Student: What surface does this binder cover on its target, a MIP18 family-like domain-containing protein from the Terrabacteria group?

Here is the target: MTLAPPEIDLEAVRTAAGSVPDPEIRRTLAELDLLDEVETDGEGEVVVRYHLTSPLCPSPFAIDIGREVRRRVEQLPGVRRCRVDIRDHFIAADISGQVNESPVGDAPSWL

And the starting binder, an 86-residue minibinder: SYFDSLPKEYQPAYILYKMMKRVVIRILNEPDEEGAEAENDEDVVFSDEIQELIDDIIEYARENGAAEYAKAFIKFARRLKRKKNQ

Modelled complex:
Amino acid sequence: MTLAPPEIDLEAVRTAAGSVPDPEIRRTLAELDLLDEVETDGEGEVVVRYHLTSPLCPSPFAIDIGREVRRRVEQLPGVRRCRVDIRDHFIAADISGQVNESPVGDAPSWL
Amino acid sequence: SYFDSLPKEYQPAYILYKMMKRVVIRILNEPDEEGAEAENDEDVVFSDEIQELIDDIIEYARENGAAEYAKAFIKFARRLKRKKNQ
């Protein structure tokens, strides 16, 4: 008997990613209208694309936000790995790379 | 804080970030009826208080070679105000 893998619910992904708060404004990514797109390959990979309240957001804050997005999305059924694509930041590729290559650790203390 | 430990040459980016954050907080705290008439982000009108802060961001960004970051931020701020009022 072979169990079918859970399908990824992209609305649940969007909700989980959108629930992550900005550490300084105390509003979520959804409340700030920062989420752009969520996508899946249907085989366990999810990409969450979003921007930040400022293109100059300090990298420690941007990294913390991204890691928490990954943590929350990776808890959902069928999600093997979440990657982020941070947009409109002056070092966007570097920050996205750091978030995506780092282990997802414990939640930051500001959560 | 991380920013207090930065060399002086990084201070303009930090100052701009804090100015931008202040604008975001002010937009979020506005009463919802202002700006409800705009149909496009480009048509959003900020209150006099917020516009003054935005003008300060524009001027400081130009003085420090960061005009494109001010432009990107203003685009986001317009969208935030319009969407908040929907």

Tutor: Mostly loops. Binder helices 1 and 3 cover the target's largely nonpolar P55–P58 stretch and nearby residues, including acidic E24 and D33. All structures and outcomes here are computed, not measured. Each variant is compared with the parent sequence, the best design so far.

Student: Binder K18, in helix 1, has no steady contact, and F73, in helix 3, grazes target T53 and P55. How does K18->P with F73->Y rank?

Tutor: Far below the parent in predicted binding, with no reliable pose. Proline can disrupt a helix, but either mutation could be responsible.

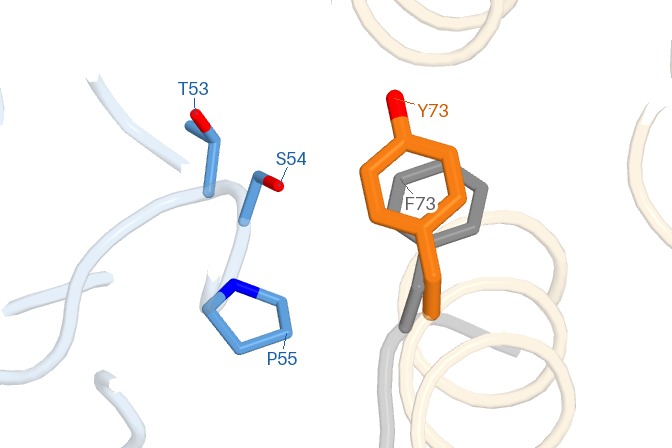
F73->Y near target T53, S54 and P55, with the old side chain gray, the new one orange and target residues blue. These views use one predicted model apiece and draw its polar contacts as dashes; the text counts only contacts that most of the models share.

Student: M20, in helix 1, rests on target S54 and L56, and F76, in helix 3, on L34, H51 and T53. What happens with M20->Y plus F76->M?

Tutor: Predicted binding deteriorates sharply, and the binder cannot be placed confidently. Crowding at 20 or losing the ring at 76 might explain it.

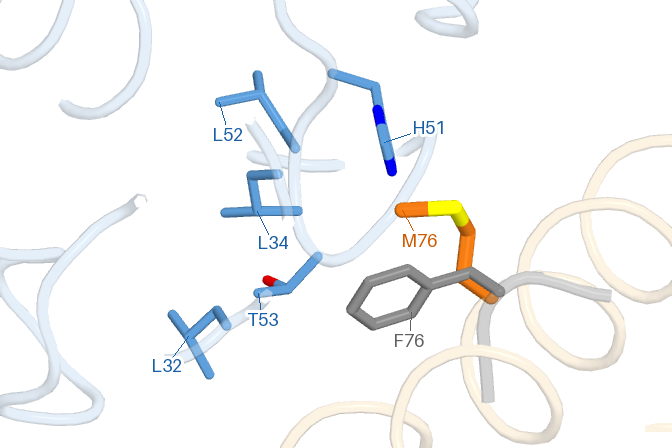
F76->M, laid onto the parent's pose, near target L34, H51 and T53.

Student: Does F76->Y alone, at that same contact, make a weaker or stronger partner?

Tutor: Stronger, the prediction says, so it becomes the parent. The ring keeps its contacts, and the hydroxyl hydrogen-bonds to the target's L32 backbone, probably anchoring it. Binder Y2 also gains target P58 and P60, while K83 loosens from D33.

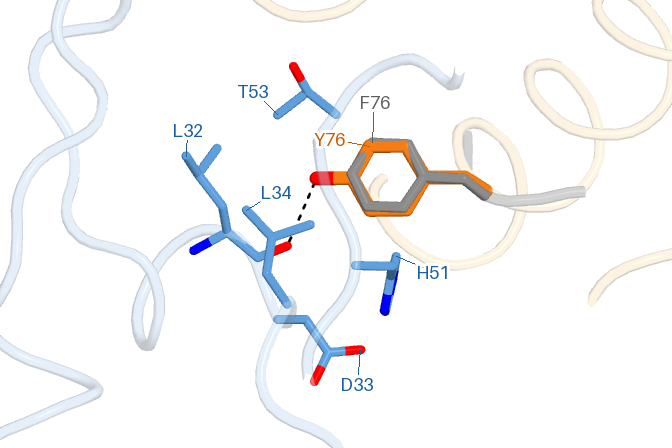
F76->Y beside target L32, L34, H51 and T53.

Student: In helix 3, F73 skims target T53 and P55, and K83 skims D33. Does F73->I with K83->N strengthen the hold?

Tutor: No, it is predicted to be much weaker, with no dependable pose. Such light contacts don't explain the loss.

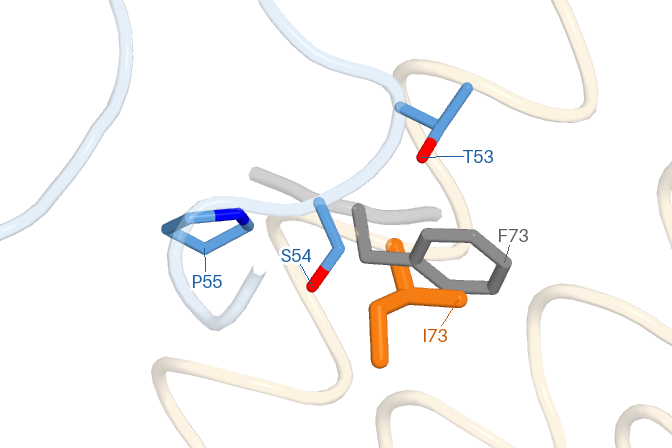
F73->I near target T53, S54 and P55.

Student: A13, in helix 1, just reaches target L56. Imagine only A13->K changes: how does affinity compare?

Tutor: Predicted affinity is higher, and the mutation is kept. Lysine lies against target L56 and F90, and binder Y10 gains F90 too. Its long hydrocarbon stem probably covers surface that alanine cannot.

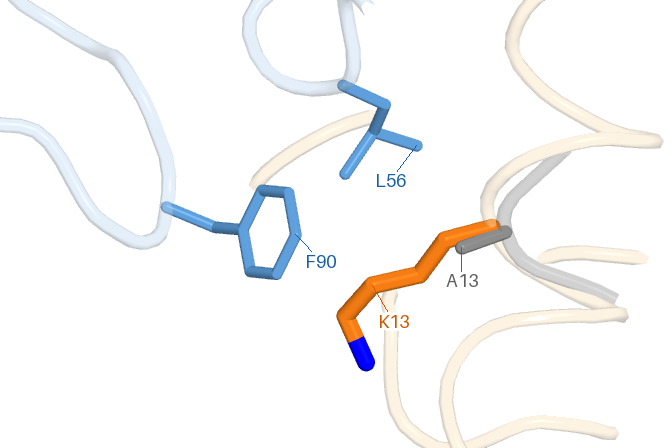
A13->K beside target L56 and F90.

Student: L16, in helix 1, touches target L56, and R79, in helix 3, forms a salt bridge with D33. Where does L16->Q with R79->H rank?

Tutor: Below the parent, as modelled. Glutamine still meets L56, and histidine hydrogen-bonds to D33. Either added polarity against leucine or the lost salt bridge could matter.

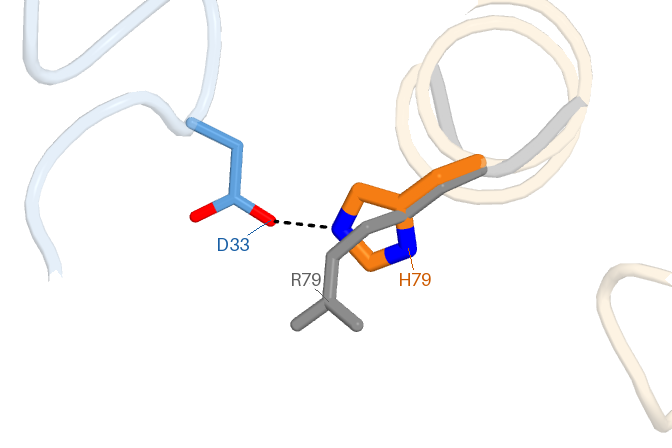
R79->H beside target D33.

Student: In helix 1, Y10 touches target F90, and K13 touches L56 and F90. What happens with Y10->A plus K13->Y?

Tutor: Binding probably stays level, and the parent stands. Alanine loses F90, while the new tyrosine covers both target residues, perhaps compensating.

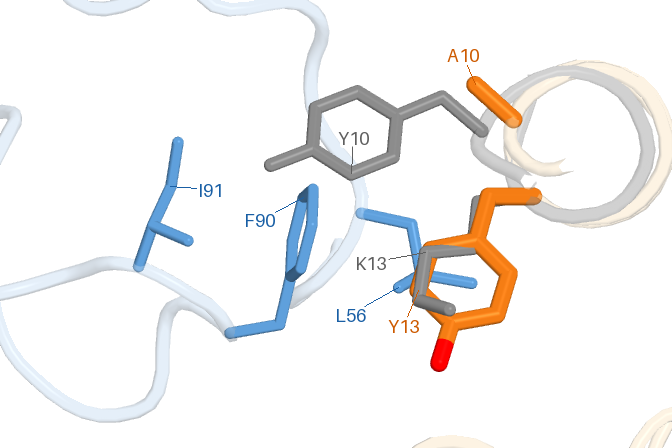
K13->Y and Y10->A near target L56 and F90.

Student: R79 pairs with target D33. Is the R79->E variant a weaker or stronger partner?

Tutor: Weaker, by prediction. Glutamate puts a negative charge beside D33, which likely repels it. Binder Y2, Y10 and Y17 each lose a contact too.

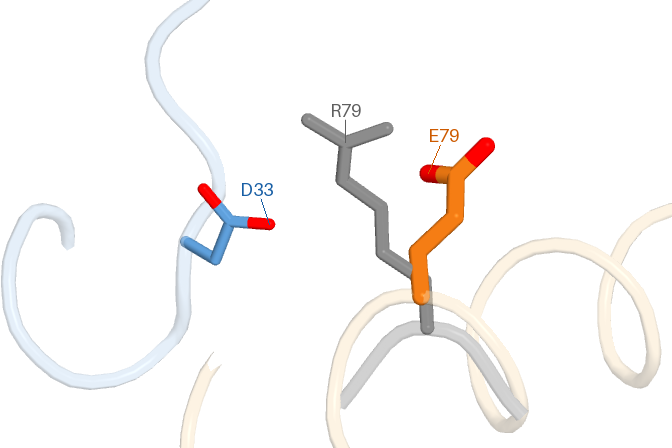
R79->E beside target D33.

Student: Y17, in helix 1, hydrogen-bonds to target E24 and lies against S54, L56, C57, P58 and F61. Does Y17->K strengthen binding?

Tutor: No, computed binding falls steeply, and no trustworthy pose emerges. A slender, charged chain probably cannot replace a broad ring on this largely nonpolar patch.

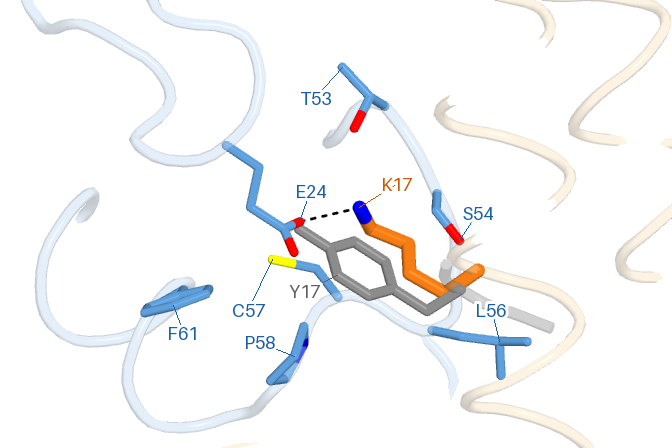
Y17->K among target E24, S54, L56, C57, P58 and F61.

Student: Suppose only F73->Y changes, where the ring brushes target T53, S54 and P55. How does affinity compare?

Tutor: It is predicted to be far lower. Tyrosine hydrogen-bonds to S54, and polar contacts appear with target R27 and D33, but binder K13 loses F90 and Y17 loses F61. Perhaps the binder sits differently; extra hydrogen bonds guarantee nothing.

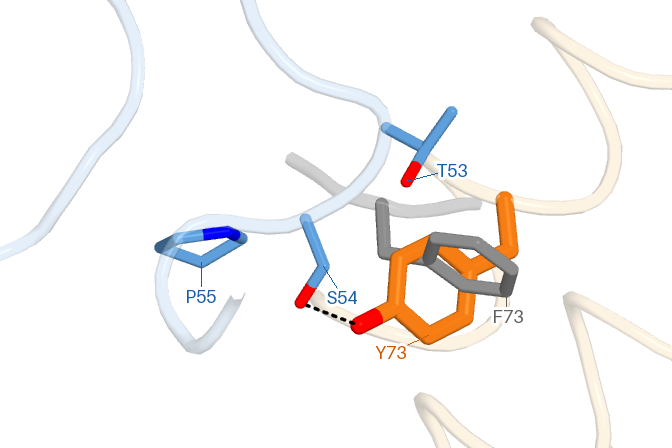
F73->Y beside target T53, S54 and P55.

Student: Y76 bonds to the target's L32 backbone and rests on L34 and T53. How does the reversal, Y76->F, rank?

Tutor: Below the parent in the predictions. The ring touches L34, H51 and T53, but the hydrogen bond disappears, again suggesting that the hydroxyl matters.

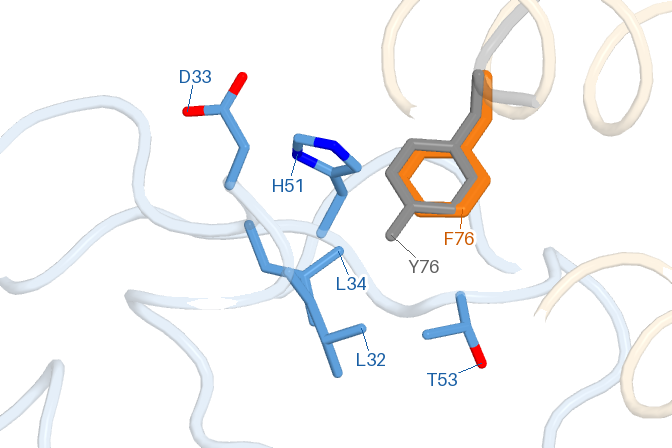
Y76->F beside target L32, L34, H51 and T53.

Student: What happens when R79->Y replaces the salt-bridge partner of target D33?

Tutor: Binding probably deteriorates. Tyrosine lies against D33 and hydrogen-bonds to it, but binder L80 loses target L32. The bulky, neutral ring may fit poorly.

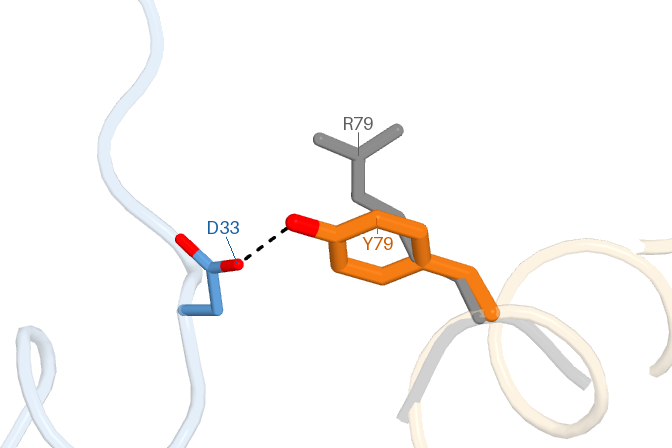
R79->Y beside target D33.

Student: And R79->H alone, facing that aspartate: weaker or stronger?

Tutor: Apparently neither, in the model, so arginine stays. Histidine's hydrogen bond to D33 seems sufficient. That points to L16->Q in the earlier paired loss, although the parent is only shared, not the mutation isolated.

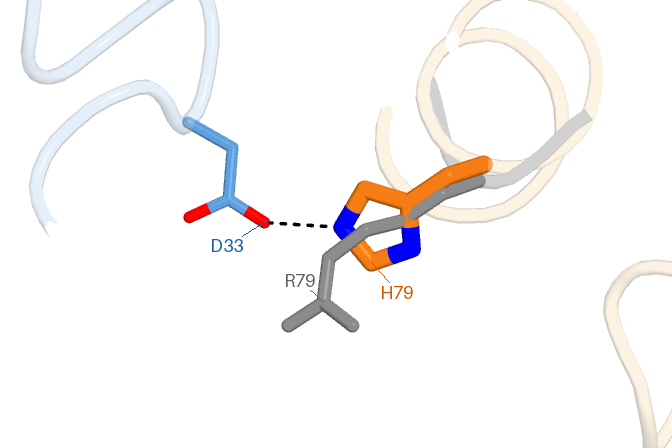
R79->H near target D33.

Student: L80, in helix 3, contacts target L32. Does L80->F tighten the hold?

Tutor: No, predicted binding stays roughly where it is, and leucine remains. Phenylalanine meets the same residue, so its bulk seems to add little.

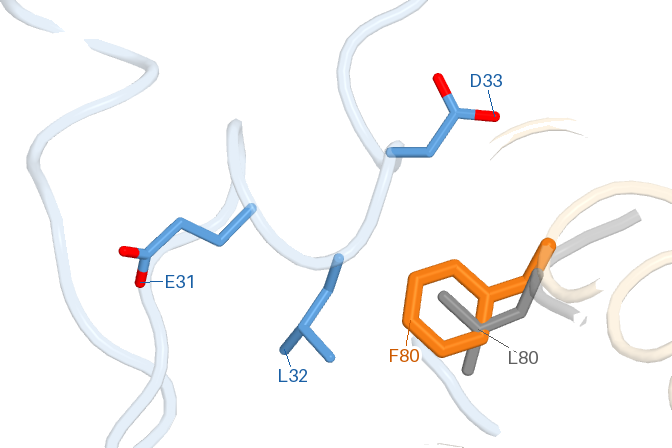
L80->F near target E31, L32 and D33.

Student: K13 covers target L56 and F90, and R79 pairs with D33. Imagine K13->S with R79->N: how does affinity compare?

Tutor: Expected affinity is much lower. Serine retains only L56, asparagine hydrogen-bonds to D33, and binder Y2 and Y10 lose their contacts. Reduced coverage plausibly contributes, but the mutations' effects cannot be separated.

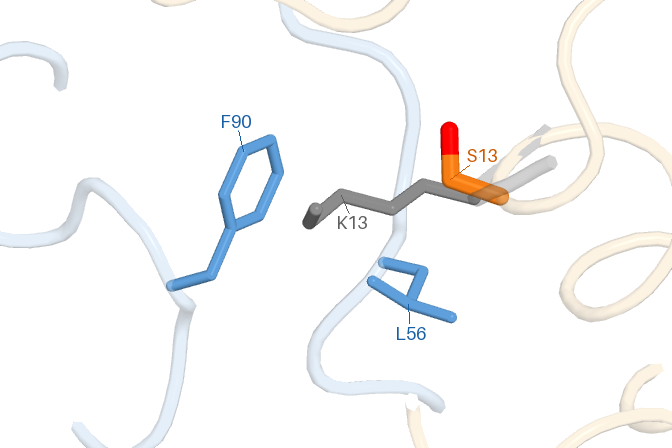
K13->S near target L56 and F90.

Student: In helix 1, Y17 bonds to target E24 and covers the patch around P58, while V24 touches I25. Where does Y17->F with V24->I rank?

Tutor: About level in predicted binding, so neither is kept. Phenylalanine preserves the packing without the hydrogen bond, and isoleucine still meets I25. The ring seems more important than its hydroxyl here.

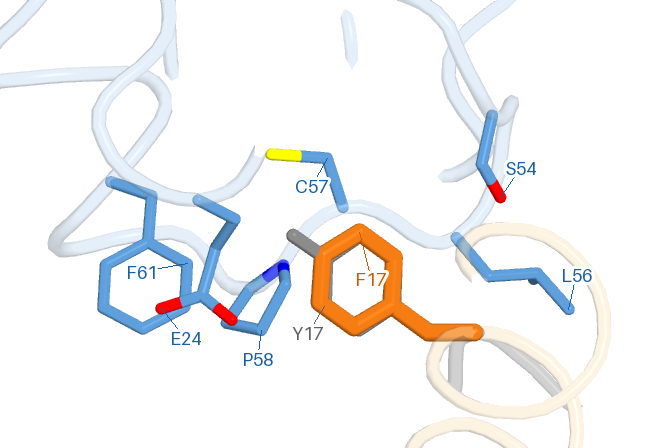
Y17->F among target E24, S54, L56, C57, P58 and F61.

Student: K21, in helix 1, touches target E24 and I25, and A72, in helix 3, grazes P55. What happens with K21->R plus A72->K?

Tutor: Binding probably improves, and both are kept. R21 forms a salt bridge with target E24, and K72 with D88. Binder R79 gains a bond to the D33 backbone, while Y17 leaves E24. Charge pairing likely helps, though neither mutation can take sole credit.

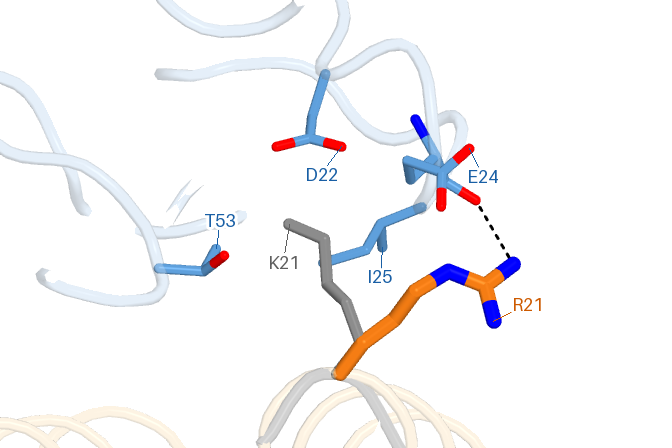
K21->R near target D22, E24 and I25.

Student: Which design is best overall?

Tutor: That one, combining A13->K, K21->R, A72->K and F76->Y. It has a confidently modelled interface and far better predicted binding than the start.

Its sequence is: SYFDSLPKEYQPKYILYKMMRRVVIRILNEPDEEGAEAENDEDVVFSDEIQELIDDIIEYARENGAAEYAKKFIKYARRLKRKKNQ

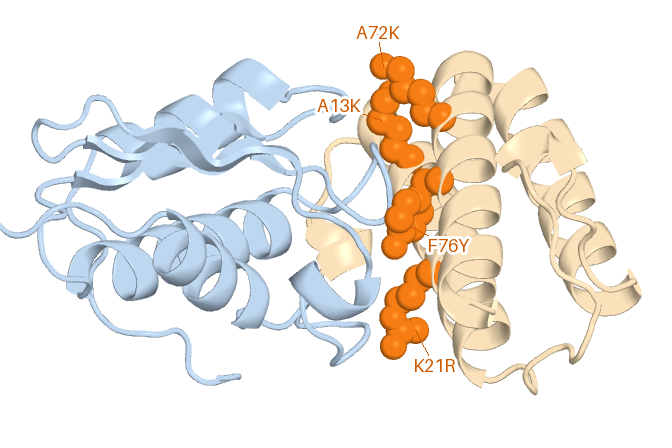
The final complex, with the target pale blue, the binder pale orange and side chains that differ from the start as orange spheres.

Student: So what does this target want from a binder?

Tutor: The predictions favor nonpolar coverage around target L56, P58 and F90: an aromatic ring at binder 17 and a long side chain at 13, supported by L16, M20 and Y69. They favor tyrosine at 76, reaching the target's L32 backbone. Basic residues at binder 21, 72 and 79 suit target E24, D88 and D33 respectively, with histidine tolerated at 79. They argue against glutamate or tyrosine at 79, lysine at 17, and tyrosine in place of F73.